A nanobody against a glutaredoxin family protein

How does a nanobody hold a surface where oily side chains sit among charged ones and exposed loop backbone? Covering the oily parts is favorable, but any polar group buried along the way needs a partner to replace the water it loses. That is the problem posed by this site on a glutaredoxin family protein from Candidatus Marinimicrobia.

Target sequence: MIKHYPLLRFYTKENCQLCNVALEIVKRVAKKLKFTLETVDITQSDDLMMKYGIEIPVIEIDGNLEFKNEVNEKDLLRSIKKYSTEYVT

Starting nanobody: EVQLQASGGGFVQPGGSLRLSCAASGSGFTIDVMGWFRQAPGKEREFVSAINMLGSGSSYYADSVKGRFTISRDNSKNTVYLQMNSLRAEDTATYYCAPRARDSSGRLQIYWGQGTQVTVSS

Structure prediction before any mutation:
Amino acid sequence: MIKHYPLLRFYTKENCQLCNVALEIVKRVAKKLKFTLETVDITQSDDLMMKYGIEIPVIEIDGNLEFKNEVNEKDLLRSIKKYSTEYVT
Amino acid sequence: EVQLQASGGGFVQPGGSLRLSCAASGSGFTIDVMGWFRQAPGKEREFVSAINMLGSGSSYYADSVKGRFTISRDNSKNTVYLQMNSLRAEDTATYYCAPRARDSSGRLQIYWGQGTQVTVSS
């Protein structure tokens, strides 16, 4: 049996209210599903600021853009499950 | 609908200063972030600076402008200002303001201004 637990990249910055709201939702989902969480501060990179500078919070799952600005728990659960796979060999 | 008016561009010598403003008007929206971007001819658009319009009003800058540019806000007018000091030839570009605003349906969108020209030349 092969399991894949997705990588969730959470793009944020300090003093971002919508980011704080989304992170609390991510923490609640983390109690229900397994995934790796990586928090990325966009202010450390001009490339990230060009890409996401006024779009944060942004959530990528396994490198794919899934959410920007806001997320709810139901949609986040569904999206993480989409990338979570078990293979029977 | 958000309507944007940007102003304050012009010609300036290297080492000079300009102050850009961007006023957002209309009804049925709330702006949470105001961003400045710029694009020089033949180059890709780049991020310059942004400021939170809600809460603490924290701001952030591209490395190329840190220490020279200062973003500020006047929430009573839905207006953001970009003070550009110690201007260099490489700052020559069309400058665009871009608010992120929540409309009456509750959806966040980014709106793009038409731009204002900044030319730094001796």

Numbering runs sequentially along each chain, without an antibody scheme. Every structure and effect described here comes from computer prediction, and none is measured.

1. In the binder's CDR3, Ile110 rests against target Ile54 and Glu55. Can Ile110→Pro be regarded as beneficial for engaging the target? No, it is predicted to be highly detrimental. The mutant has no reliable modelled placement, so its contacts are unknown. Proline restricts the backbone and lacks an amide hydrogen, which may distort the loop.

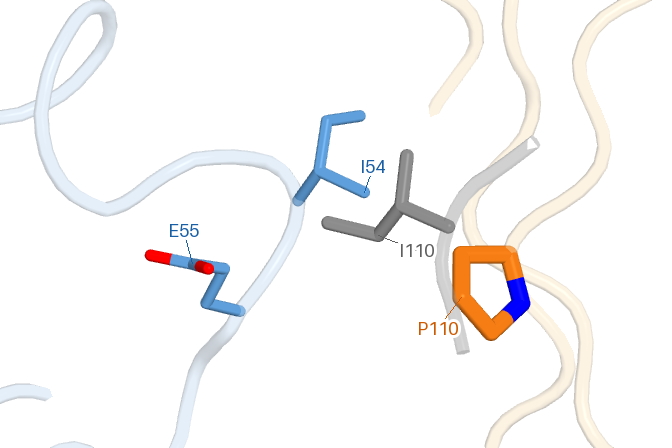
Ile110→Pro beside target Ile54 and Glu55, with the old side chain gray, the new one orange and target residues blue. Each close-up shows one of several predicted models, with close polar atoms joined by dashes; the discussion ignores those that don't recur across predictions.

2. Ser56 in CDR2 only grazes target Asn15. If we introduce Ser56→Asn, does predicted binding go down? No, it holds about steady. The asparagine finds no lasting partner, suggesting that this position contributes little. The starting design remains the running best.

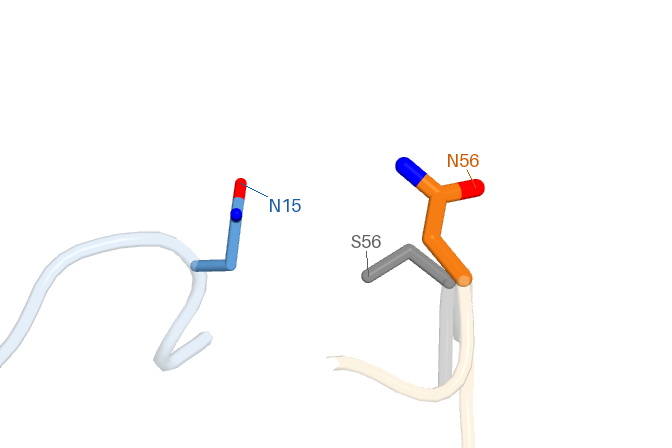
Ser56→Asn near target Asn15.

3. Asn52 in CDR2 hydrogen-bonds to the backbone of target Asn15. Suppose Asn52→Tyr were present. Would the nanobody become a poorer binder? No, it is predicted to be a better one, and this mutant becomes the running best. The tyrosine lies against target Lys13 and Ile56 and hydrogen-bonds to the backbone of Gly53, which binder Tyr60 gives up while gaining contact with target Met49. Binder Arg100 also gains a bond to target Asn69. The ring probably helps by covering nonpolar surface while still offering a polar tip.

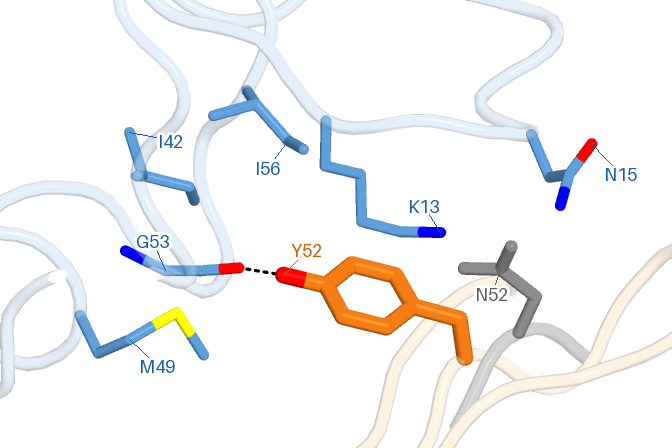
Asn52→Tyr among target Lys13, Asn15, Met49, Gly53 and Ile56.

4. Leu108 in CDR3 leans on target Asn69. Is Leu108→Ile beneficial? No, it is predicted to be detrimental. Isoleucine reaches target Leu18 and Glu70 as well as Asn69, but binder Phe37 loses touch with target Met50. Branching next to the backbone may shift how the nanobody sits, outweighing the added contact.

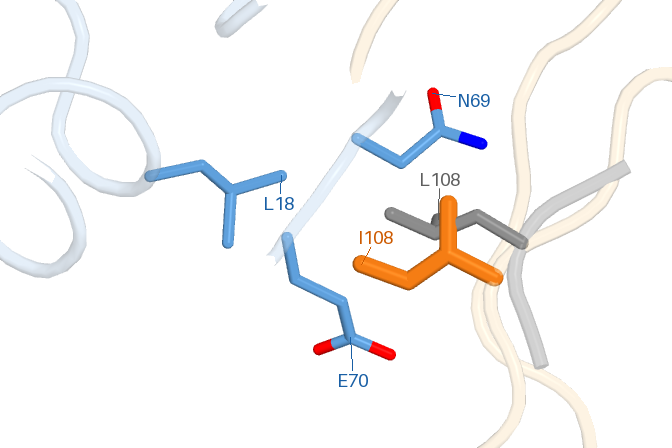
Leu108→Ile with target Leu18, Asn69 and Glu70.

5. Val33 in CDR1 sits against target Ile54. With Val33→Asn, does predicted binding go down? Yes, it drops sharply. Asparagine still touches Ile54, while binder Tyr52 loses its bond to target Gly53 and binder Phe37 leaves target Met50. Pressing a polar amide against a hydrocarbon side chain probably costs it water without supplying a partner.

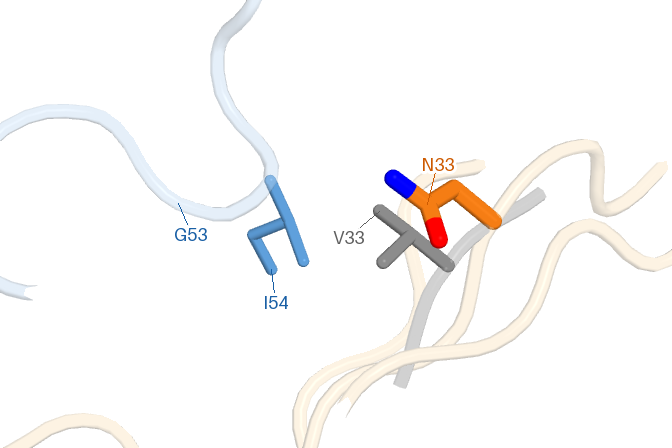
Val33→Asn beside target Gly53 and Ile54.

6. The binder's Leu54, in CDR2, has no consistent contact with the target. Would Leu54→Gly make a poorer binder? No, a better one is predicted, and the running best now carries both Tyr52 and Gly54. The glycine makes no steady contact either, though nearby Tyr52 gains target Met49 and binder Arg100 stops packing against target Glu55. The effect looks indirect, perhaps because glycine lets CDR2 bend more comfortably.

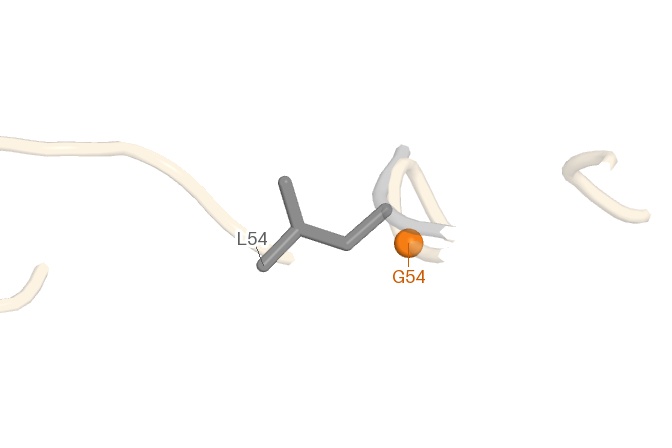
Leu54→Gly, with no target residue close enough to draw.

7. In this new running best, binder Val33 still meets target Ile54. Can Val33→Asn be considered beneficial here? No, it is predicted to be strongly detrimental. Asparagine keeps the contact, but the binder loses Tyr52's packing on Met49, Arg100's on Ile54 and Ser58's bond to Lys13. A setback in both backgrounds suggests that this spot needs a nonpolar side chain.

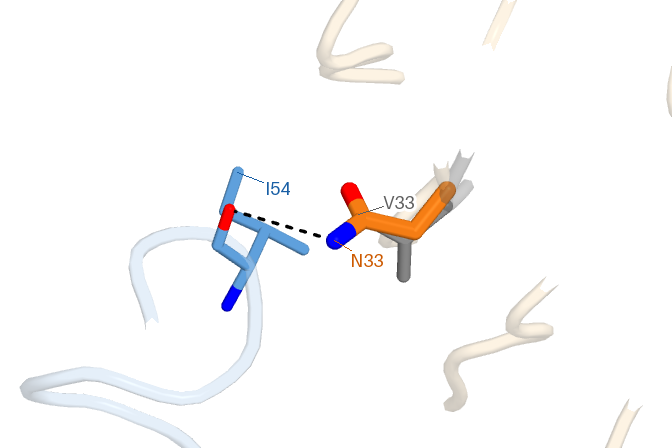
Val33→Asn against target Ile54.

8. Arg100 in CDR3 lies along target Ile54 and hydrogen-bonds to Asn69 and the backbone of Glu55 and Ile56. If we introduce Arg100→Glu, does predicted binding fall? Yes, steeply, and no dependable bound arrangement emerges. Glutamate is shorter and cannot donate hydrogen bonds as arginine does. It would also bring negative charge toward target Glu55, a likely further penalty.

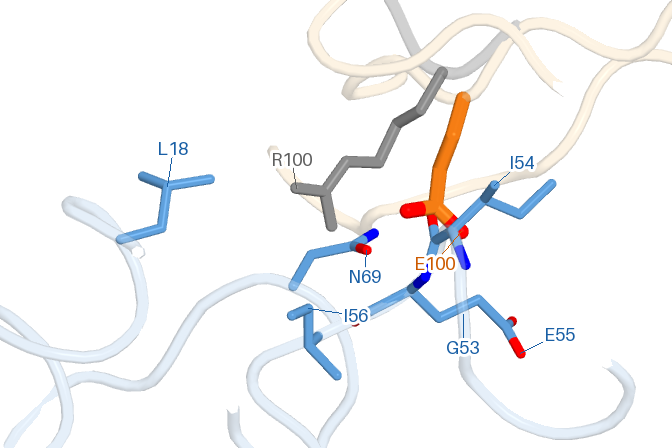
Arg100→Glu laid onto the earlier design's pose, with target Ile54, Glu55, Ile56 and Asn69.

9. Ser104 in CDR3 has no lasting target partner. Suppose Ser104→Ala were present. Would binding be poorer? No, it is predicted to be about as good as before. Alanine also stays clear of the target, so the hydroxyl appears dispensable. The running best keeps its serine.

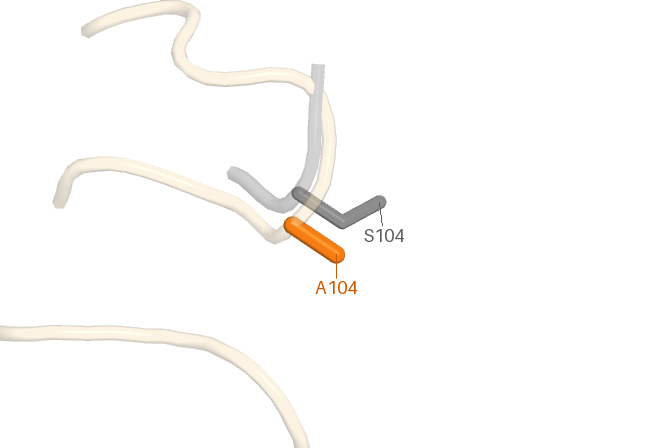
Ser104→Ala, with no target residue within drawing range.

10. Binder Leu108 now touches both Asn69 and Glu70 of the target. Is Leu108→Ile beneficial with binder Gly54 in place? No, the predicted effect is detrimental. Isoleucine again adds target Leu18, while binder Tyr52 loses Met49 and binder Ser58 loses its bond to Lys13. As before, a local gain comes with losses elsewhere, suggesting that leucine's shape suits the overall fit better.

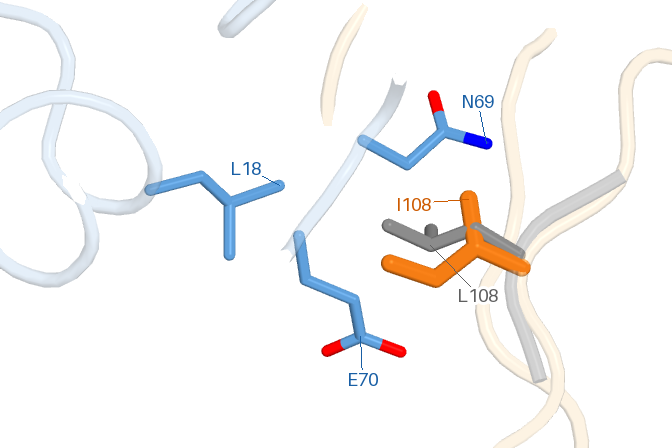
Leu108→Ile next to target Leu18, Asn69 and Glu70.

11. If Leu108→Gly removes that same side chain from target Asn69 and Glu70, does predicted binding go down? Yes, it drops. Glycine only brushes Asn69. Binder Arg102 loses its salt bridge to Glu70 and touches target Leu18 instead, and binder Arg100 stops packing on Ile54. Leucine may therefore both cover the target and brace the CDR3 arginines.

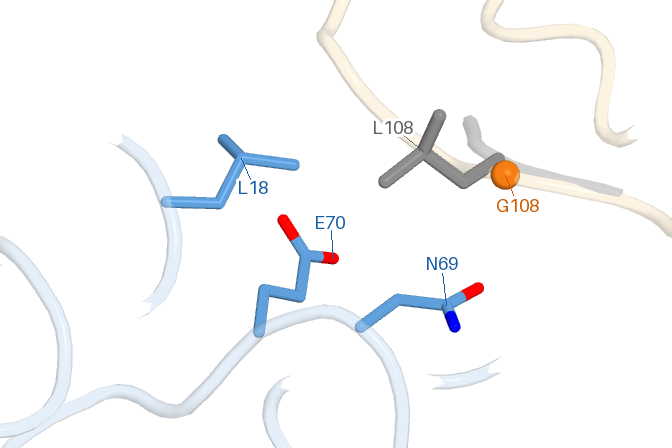
Leu108→Gly facing target Leu18, Asn69 and Glu70.

12. Binder Ile110 still contacts target Ile54 and Glu55. Would Ile110→Arg make a poorer binder? Yes, a poorer one is predicted. Arginine keeps both contacts and forms a salt bridge with Glu55, but it also approaches the positive target Lys68, and binder Tyr52 loses Met49. Repulsion and the loss of a compact nonpolar group probably outweigh the new charge pair.

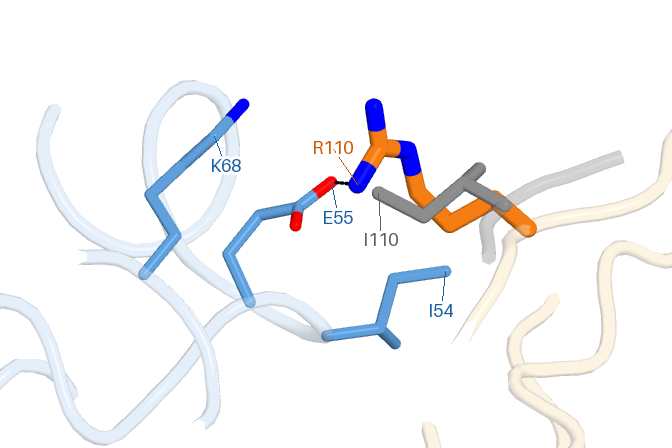
Ile110→Arg with target Ile54, Glu55 and Lys68.

13. Binder Arg100 combines packing on target Ile54 with bonds to Glu55, Ile56 and Asn69. Can Arg100→Ile be regarded as beneficial? No, it is predicted to be very detrimental, and the complex cannot be modelled with confidence. Since an uncharged replacement fares badly too, repulsion alone is unlikely to explain the glutamate result. Both side chains lack arginine's reach and hydrogen-bond donors.

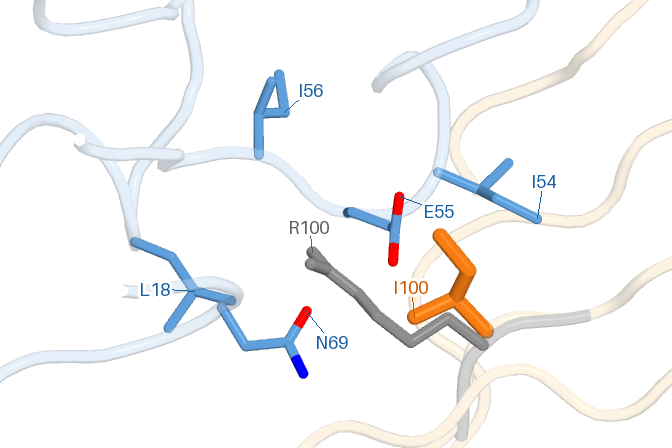
Arg100→Ile overlaid on the earlier design's pose, with target Ile54, Glu55, Ile56 and Asn69.

14. Binder Leu108 lies against target Asn69 and the acidic Glu70. With Leu108→Lys, does predicted binding decline? Yes, greatly. No trustworthy placement is found, so there are no contacts to explain the loss. Together with the isoleucine and glycine mutants, it suggests that leucine's nonpolar bulk and shape matter more here than a complementary charge.

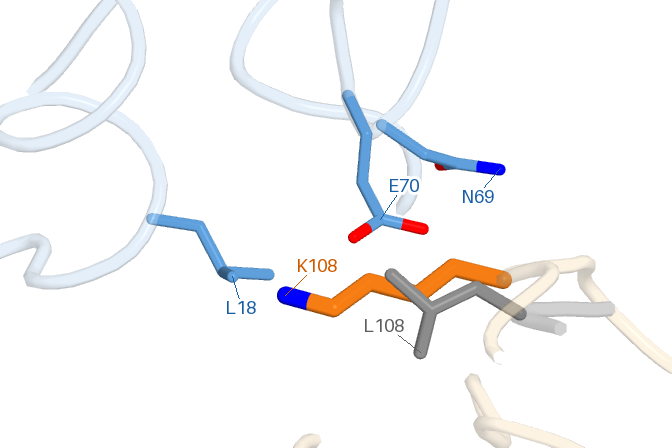
Leu108→Lys set onto the earlier design's pose, with target Leu18, Asn69 and Glu70.

15. Binder Tyr52 touches target Lys13 and Met49 and bonds to the backbone of Gly53. Suppose Tyr52→Gly were present. Would the nanobody bind more poorly? Yes, much more poorly, by prediction. Glycine makes no steady contact, and although binder Tyr60 takes back the bond to Gly53, binder Arg100 loses its packing on Ile54 and its bond to Asn69. This supports the idea that the ring supplies useful packing beyond its hydrogen bond.

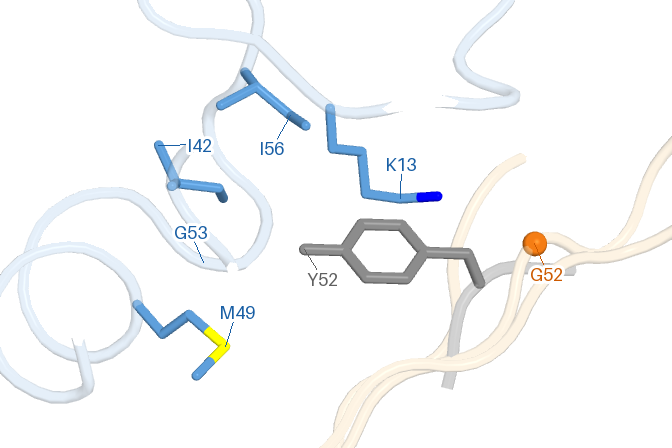
Tyr52→Gly amid target Lys13, Ile42, Met49, Gly53 and Ile56.

16. Arg102 in CDR3 forms a salt bridge with target Glu70. Is Arg102→Tyr beneficial? No, it is predicted to be severely detrimental, leaving the bound position uncertain. Tyrosine cannot keep the charge pair, which is a plausible cause, though its rigid ring may also fit badly.

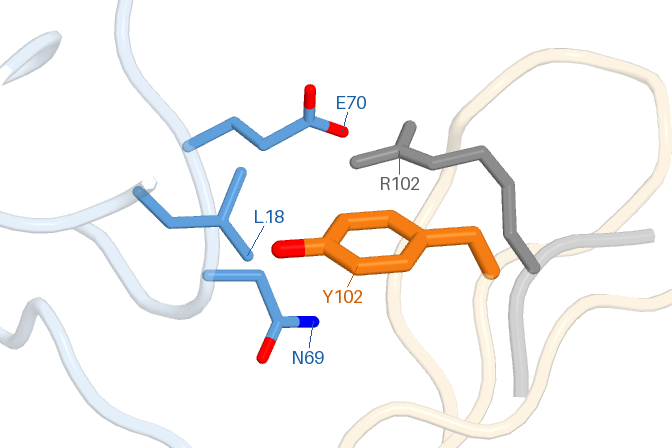
Arg102→Tyr placed on the earlier design's pose, with target Leu18, Asn69 and Glu70.

The best design overall carries Asn52→Tyr and Leu54→Gly. It is predicted to engage the target far better than the starting nanobody, with moderate confidence in the modelled interface.

Final nanobody: EVQLQASGGGFVQPGGSLRLSCAASGSGFTIDVMGWFRQAPGKEREFVSAIYMGGSGSSYYADSVKGRFTISRDNSKNTVYLQMNSLRAEDTATYYCAPRARDSSGRLQIYWGQGTQVTVSS

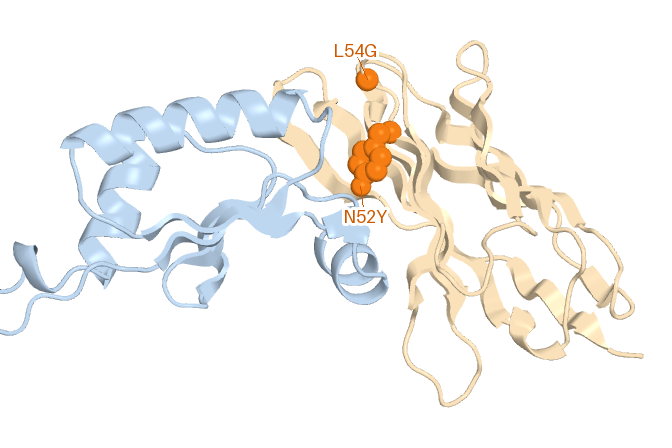
The whole final complex, with the target pale blue, the binder pale orange and side chains that differ from the start shown as orange spheres.

So what does this target want from a binder? The predictions favor nonpolar cover for target Ile54, supplied by binder Val33 and Ile110. They favor a long hydrogen-bond donor, Arg100, for the target's Glu55 and Ile56 backbone, and a positive Arg102 opposite Glu70, with leucine at 108 beside them. In CDR2 they favor an aromatic ring with a polar tip at 52 and glycine at 54, while binder positions 56 and 104 tolerate the modest changes tried. Framework residues Phe37, Arg45, Phe47 and Tyr60 cover target Met49 and Met50, though their importance is untested.

The predictions argue against a polar amide at binder position 33, proline or arginine at 110, replacing either Arg100 or Arg102, stripping the ring from 52, and isoleucine, glycine or lysine at 108. An extra contact or salt bridge is worth judging by what happens across the rest of the interface.